Reading a nanobody interface on a Bradyrhizobium cyclase

The starting design is a 126-residue nanobody that rests its CDR2 and CDR3 loops against a mostly helical patch of an adenylate/guanylate cyclase domain-containing protein from Bradyrhizobium. Every structure here, and every gain or loss, is a computational estimate rather than a measurement.

Target sequence: MTEQRVQRRLAAILAADVVGYSALMQRAEEATYAEFERLKRELIEPSLSRHEGRLIKTTGDGALAEFASPLAAMRCAVEIQDHLAEGSGPFKLRIGLNLGEVIVRVCPERLPWIA

Starting nanobody: QVQLQESGGGLVQAGGSLRLSCAASGGTFDIVRMAWFRQAPGKAREFAAGIYIYSGSTDYEDSVKGRFTISRDNAKNTMYLQMNSLKPEDTAVYYCAARTLKKIGRIRREKNYDYWGKGTQVTVSS

The predicted pose of the binder on its target:
Amino acid sequence: MTEQRVQRRLAAILAADVVGYSALMQRAEEATYAEFERLKRELIEPSLSRHEGRLIKTTGDGALAEFASPLAAMRCAVEIQDHLAEGSGPFKLRIGLNLGEVIVRVCPERLPWIA
Amino acid sequence: QVQLQESGGGLVQAGGSLRLSCAASGGTFDIVRMAWFRQAPGKAREFAAGIYIYSGSTDYEDSVKGRFTISRDNAKNTMYLQMNSLKPEDTAVYYCAARTLKKIGRIRREKNYDYWGKGTQVTVSS
């Protein structure tokens, strides 16, 4: 009989949202929606891919992504914010980083605990 | 501390090429972006080219776009600037600069770079 094995690893969660998204939508709904879709497609998703981030989900005003390393998440966040600072687009992003645990099942004689 | 050392400068005729190198040493783990700035005689130091060393994204000042190529060899902690079709206007001291995770902001502003090399002279004759 195989004993249950549980392995926990640290993972970094990047959460980005648009500052003041509701107010922007109230002023120009179609334009704001289109511009945020463009930001996701042209900046956020490529930046995640270049830093090996995995997109978990998007919301109307934001995105969540997982990284295997806190450093990779920080590098991605800095690059995204730099690009926004260079542009004259309508959006400012709030980006938060959190450490989390992920549970990985292993089939073994001993159960390693990582976090 | 991070140390940056440029090399590869020199005298070259217009239309020629040079390859600059910038070797980074010390505690480089938190460097995210490197760039070349240049200072022509009597002028302010200005951005020429930059690279995000982990993503590979590059950025070029308009006057060098298509002629200069920035790249990085991660195994050697070295950044390169391949300069082709050189013009007399490219004559300047070229500086390597590096920025860490501690700063966010415009990538062409020299105040946003934490470490600087001593510079290497490039002279393009007519």

Numbering runs sequentially along each chain, not by an antibody scheme. The target's Asp82 sits amid the interface, accepting hydrogen bonds from the binder's Tyr52 and Gly105 backbone and forming a salt bridge with its Arg99. On one side, CDR2 meets the target's Arg50, His51, Arg75 and Glu79. CDR3 covers the target's Met74, Val78 and Gln81 and reaches a loop at Ala85 and Glu86. Each round makes replacements in the nanobody and compares the variant with the baseline, the best design so far.

Round 1. Is changing Tyr54 to Asn and Arg99 to Ser favourable for binding?

Result: No, it is predicted to be strongly unfavourable. In the baseline, CDR2's Tyr54 lies against the target's Arg75 and hydrogen-bonds to it, while CDR3's Arg99 pairs with Asp82. With both shortened, the nanobody has no reliable placement, and neither replacement can be blamed alone.

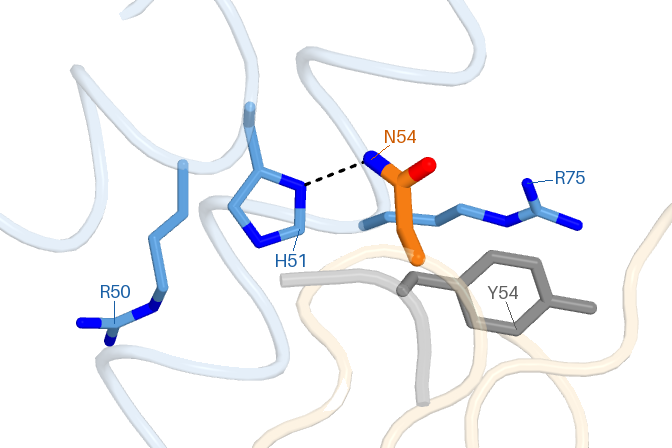
Tyr54 to Asn near the target's Arg50, His51 and Arg75, with the old side chain gray, the new one orange and target residues blue. Here and below, any dashes link polar atoms that lie close in one sampled model; a bond that most other predictions lack is treated as absent in the text.

Round 2. Is there any binding benefit from Arg33 to Lys?

Result: None; it is a predicted liability. This CDR1 arginine has no consistent target contact, yet the lysine variant's position is uncertain. The contacts do not explain the loss.

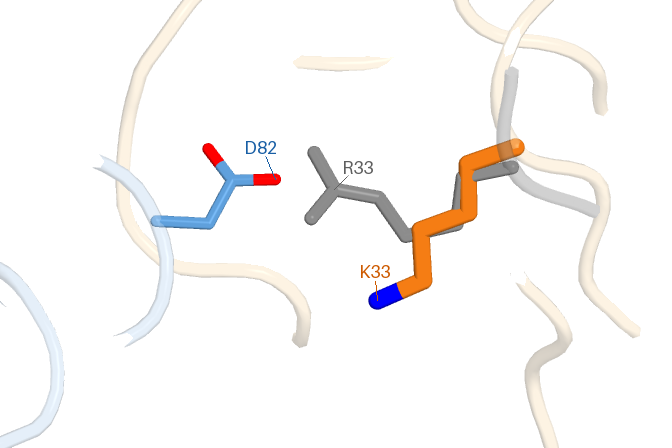
Arg33 to Lys, with the target's Asp82.

Round 3. How does a variant with Ile104 to Leu and Gly105 to Phe bind?

Result: Far more weakly than the baseline, by prediction, and without a dependable pose. In CDR3, Ile104 fits against the target's Val78 and Gln81, and Gly105 brings its backbone up to Asp82. A reshaped side chain or an added ring could each disturb that close approach.

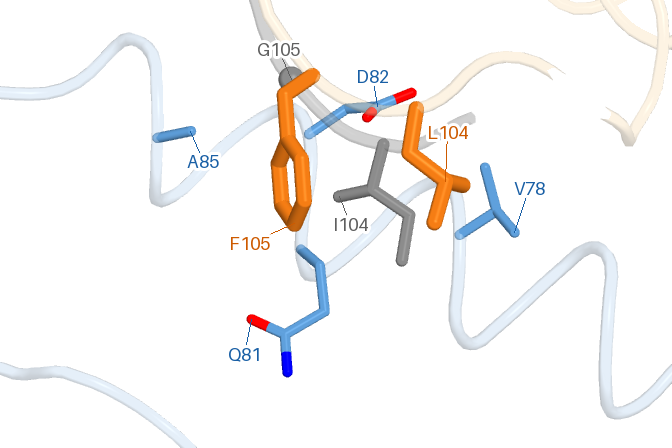
Ile104 to Leu and Gly105 to Phe, with the target's Val78, Gln81, Asp82 and Ala85.

Round 4. Are Ser57 to Tyr and Arg106 to Lys a favourable pair?

Result: Yes, the pair is predicted to be favourable and becomes the baseline. In CDR2, Ser57 only grazes the target's Arg50 and Glu79, whereas tyrosine lies against Arg50 and His83, both good partners for an aromatic ring. In CDR3, Lys106 rests on the target's Ala85, giving up arginine's hydrogen bond to that backbone and its contact with Glu86. The ring's added surface is a plausible cause, but it is not tested alone.

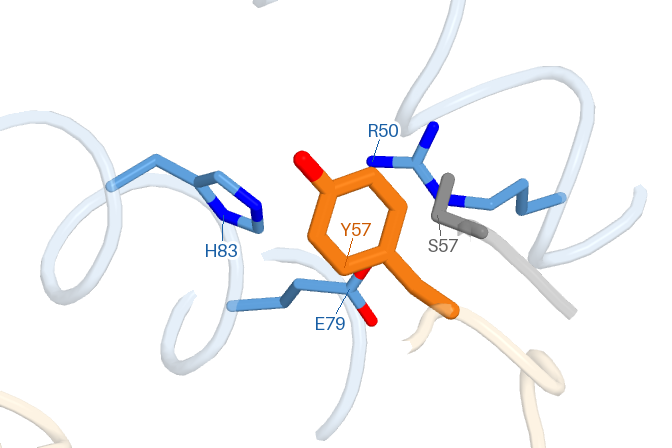
Ser57 to Tyr, with the target's Arg50, Glu79 and His83.

Round 5. Does Val32 to Asn bring any benefit?

Result: Yes, a predicted benefit, and Asn32 is carried forward. This CDR1 position goes from brushing the target's Arg75 to brushing Arg75 and Val78, while the binder's Tyr54 loses its hydrogen bond to Arg75. These contacts hardly explain the gain, though they suggest that bond is dispensable.

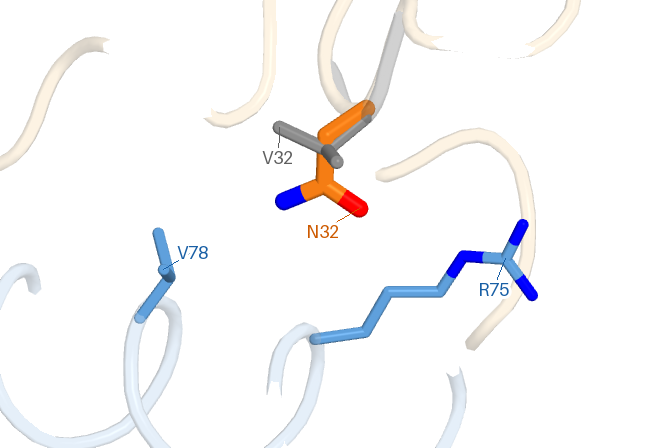
Val32 to Asn, with the target's Arg75 and Val78.

Round 6. How does Arg33 to Lys compare with this updated baseline?

Result: It is expected to bind more weakly. Lysine forms a salt bridge with the target's Asp82 that arginine is not making. Meanwhile the binder's Lys106 gains contact with Glu86, and its Ile107 comes away from Asp82. A new salt bridge evidently does not guarantee a better interface.

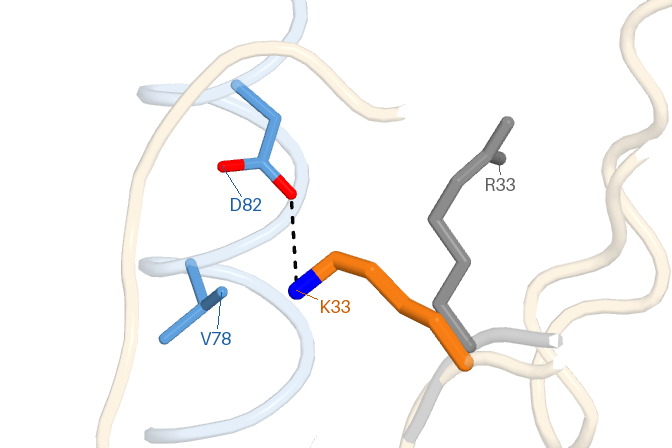
Arg33 to Lys, with the target's Val78 and Asp82.

Round 7. Is it favourable to change Asn32 to Tyr and Lys106 to Arg?

Result: No, the prediction is unfavourable. Tyr32 turns a glancing contact into packing on the target's Val78 and hydrogen-bonds to Asp82. Arg106 trades packing on Ala85 for a hydrogen bond to its backbone. Both look attractive, so the contacts leave the decline unexplained.

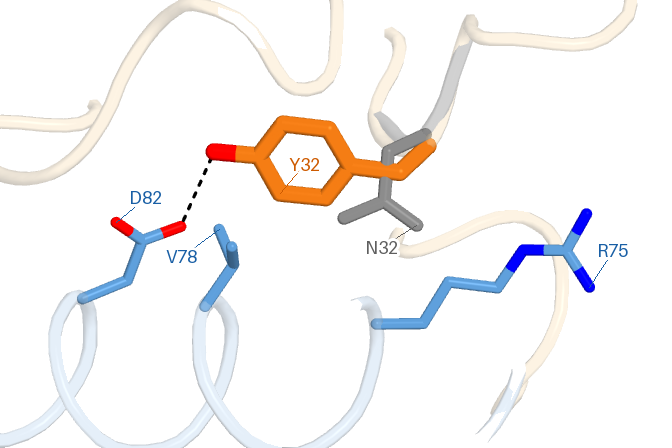
Asn32 to Tyr, with the target's Arg75, Val78 and Asp82.

Round 8. Is anything gained from Tyr54 to Arg with Gly105 to Glu?

Result: No, together they are a large predicted liability, with no convincing placement. Tyr54's packing on the target's Arg75 and Gly105's backbone bond to Asp82 are both at stake. Each replacement would put a charge near a like charge, so repulsion at either site is plausible.

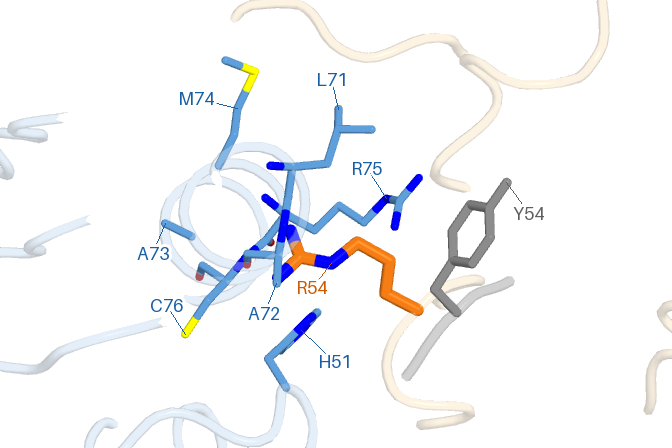
Tyr54 to Arg, laid onto the earlier design's pose, with the target's His51 and Leu71 through Cys76.

Round 9. How does the Tyr52 to Leu variant compare?

Result: Its modelled binding is far weaker, and its pose is unresolved. CDR2's Tyr52 packs against the target's Glu79 and Asp82 and hydrogen-bonds to Asp82. Leucine offers neither a flat ring nor a donor, probably a poor match for this acidic surface.

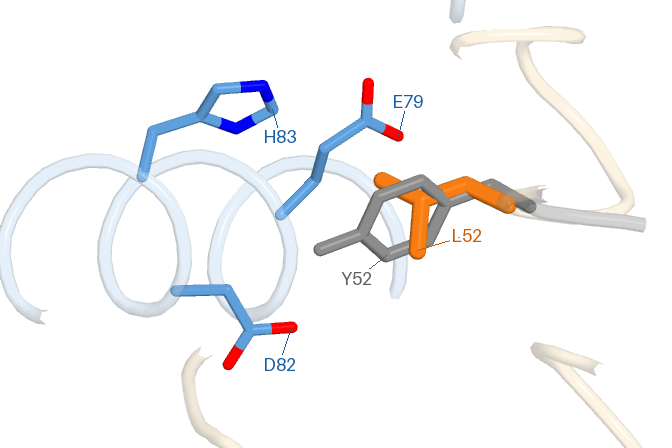
Tyr52 to Leu, laid onto the earlier design's pose, with the target's Glu79, Asp82 and His83.

Round 10. Are Tyr52 to Phe and Arg108 to Tyr favourable together?

Result: No, they are computed to be strongly unfavourable. Phenylalanine keeps the packing on the target's Glu79 and Asp82 but loses the hydrogen bond. In CDR3, Tyr108 rests on Glu86, which arginine only skims. The binder also gains hydrogen bonds from Tyr54 to Arg75 and from the Lys106 backbone to Glu86, plus Leu101 packing on Val78, to no avail. Taken with round 9, this points to Tyr52's hydroxyl, although losing a positive charge near Glu86 may contribute.

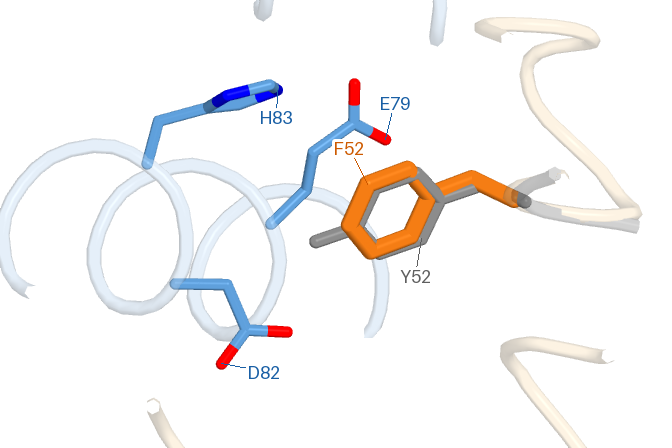
Tyr52 to Phe, with the target's Glu79, Asp82 and His83.

Round 11. Is there any benefit from Lys102 to Ser?

Result: None; the predicted loss is large, and the complex has no trustworthy arrangement. Lys102 has no lasting target contact, so direct interactions offer no explanation. It may influence the shape or charge of CDR3.

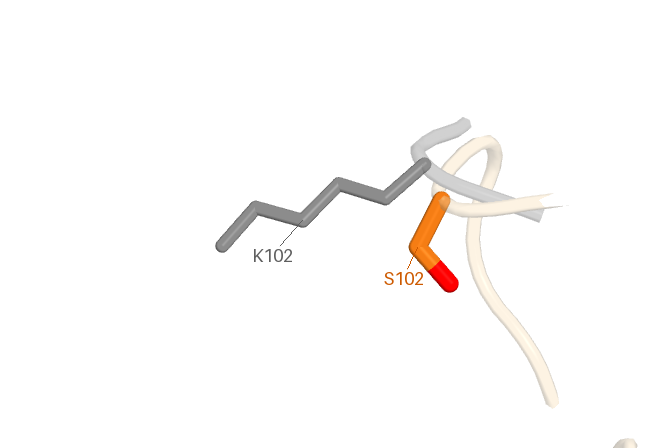
Lys102 to Ser, with no target residue close enough to draw.

Round 12. How does Gly105 to Arg bind relative to the baseline?

Result: Much more weakly, according to the prediction, with no clear pose. Arginine might seem a natural partner for the target's Asp82, but the existing bond comes from the binder's backbone. This lone replacement suggests that the loop needs glycine's small size or unusual backbone freedom.

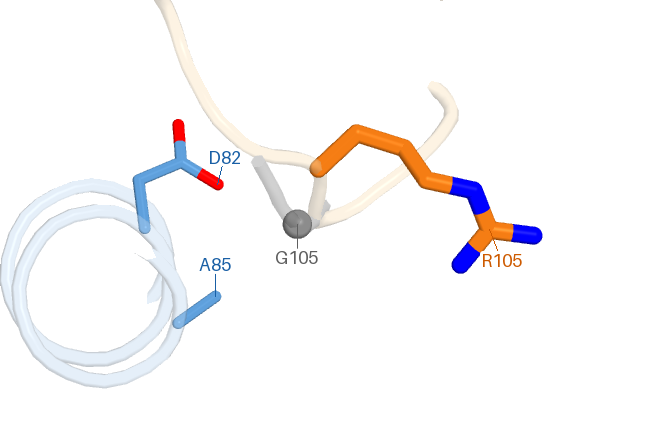
Gly105 to Arg, with the target's Asp82 and Ala85.

Round 13. Is Ile104 to Gln with Gly105 to Tyr a favourable change?

Result: No, it is predicted to be highly unfavourable, and the placement is again uncertain. Glutamine puts a polar group where isoleucine covers the target's Val78 and Gln81. Losing glycine's close approach to Asp82 could be enough by itself, so the effect at position 104 remains unknown.

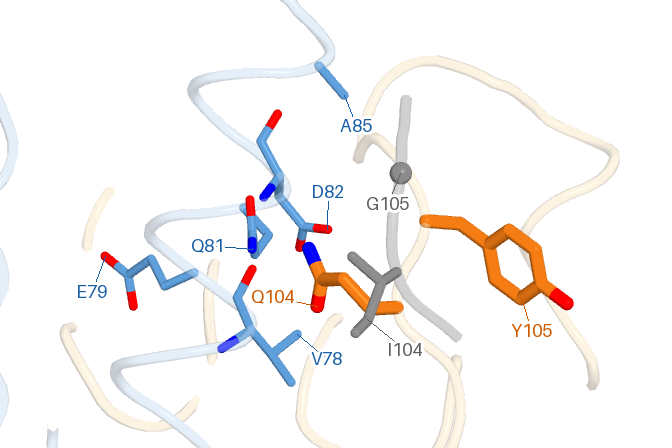
Ile104 to Gln and Gly105 to Tyr, laid onto the earlier design's pose, with the target's Val78, Glu79, Gln81, Asp82 and Ala85.

Round 14. Does Leu101 to Gln offer any benefit?

Result: No, it is a major predicted liability, leaving no well-defined pose. CDR3's Leu101 nestles against the target's Met74 and Arg75. A similarly sized amide probably suits methionine and arginine's hydrocarbon stem poorly, since burying it costs hydrogen bonds to water.

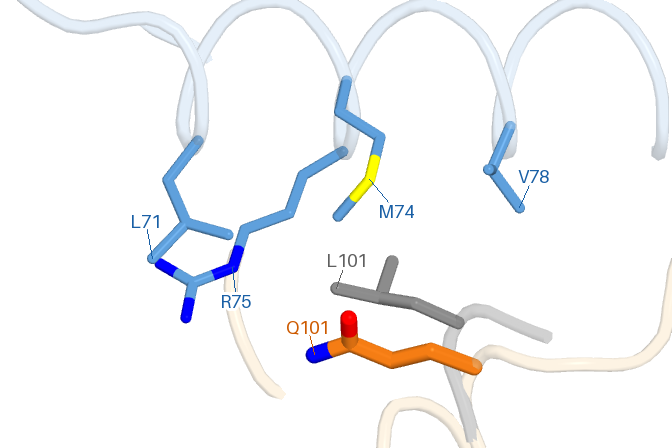
Leu101 to Gln, with the target's Leu71, Met74, Arg75 and Val78.

Round 15. How does a variant with Ser55 to Arg and Arg99 to Ala compare?

Result: It is expected to bind far more weakly, and cannot be placed reliably. CDR2's Ser55 tucks against the target's Arg50 and His51 and hydrogen-bonds to Glu79. Arginine there could bring crowding and repulsion from Arg50. Alanine also removes position 99's salt bridge to Asp82, so the cause is not isolated.

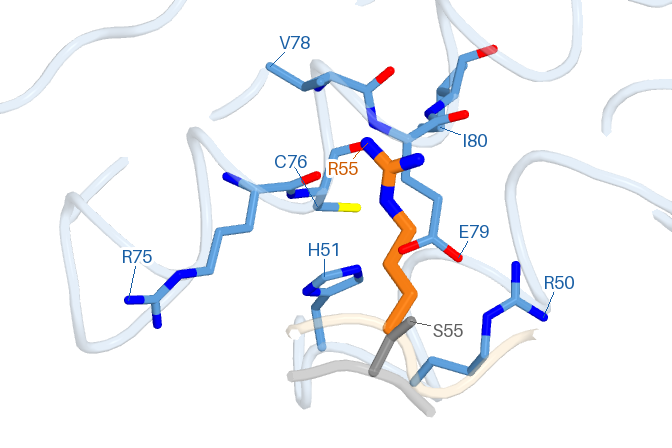
Ser55 to Arg, laid onto the earlier design's pose, with target residues including Arg50, His51, Arg75 and Glu79.

Round 16. Is changing Phe29 to Ser and Arg99 to Asn favourable?

Result: Yes, it is predicted to be favourable, and both replacements are kept. CDR1 position 29 only brushes the target's Arg75, before and after. Asn99 has no regular target contact, but the binder's Arg33 takes over the salt bridge to Asp82. Leu101 gains packing on the target's Val78 and Lys106 bonds to the His83 backbone, while Ile107 loses its contacts with Asp82 and Glu86. Neither replacement can claim the gain alone, but Arg99's bridge appears replaceable, so its loss need not explain rounds 1 and 15.

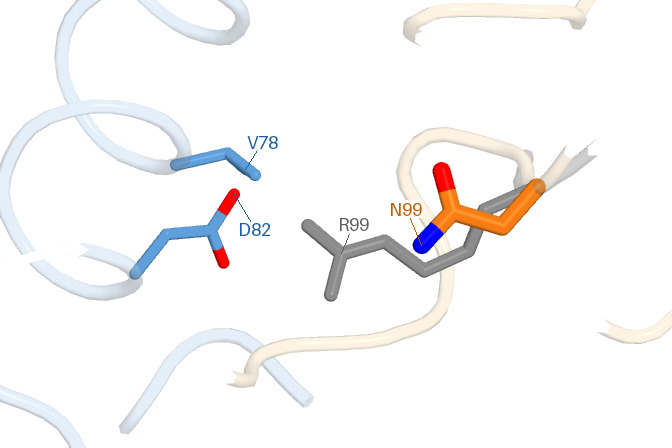
Arg99 to Asn, with the target's Val78 and Asp82.

This is the best design overall, carrying Phe29 to Ser, Val32 to Asn, Ser57 to Tyr, Arg99 to Asn and Arg106 to Lys. It is predicted to bind far better than the start, with moderate confidence in the modelled interface.

Final nanobody: QVQLQESGGGLVQAGGSLRLSCAASGGTSDINRMAWFRQAPGKAREFAAGIYIYSGYTDYEDSVKGRFTISRDNAKNTMYLQMNSLKPEDTAVYYCAANTLKKIGKIRREKNYDYWGKGTQVTVSS

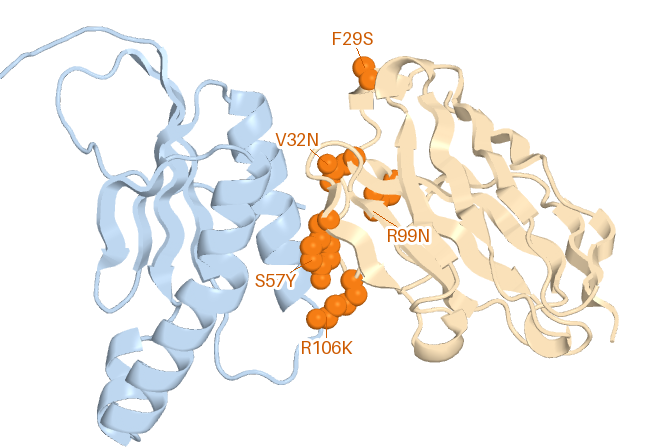
The whole final complex, target pale blue and binder pale orange, with side chains that differ from the start as orange spheres.

The predictions favor a binder that surrounds the target's Asp82 with a tyrosine hydroxyl at position 52, a glycine backbone at 105 and a positive partner, here Arg33. They favor nonpolar Leu101 over the target's Met74, Arg75 and Val78, and Asn over Val at binder position 32. With less direct evidence, they support Ile104 against Val78 and Gln81, tyrosines at 54 and 57 against Arg75, Arg50 and His83, and a small Ser55 bonding to Glu79. At the target's Glu86, the best design packs Lys106 and forms a salt bridge through Arg109.

The predictions argue against bulky or charged side chains at binder position 105, losing Tyr52's hydroxyl, making position 101 polar, and changing Arg33 to Lys or Lys102 to Ser. They also caution against choosing a replacement merely because it adds a contact.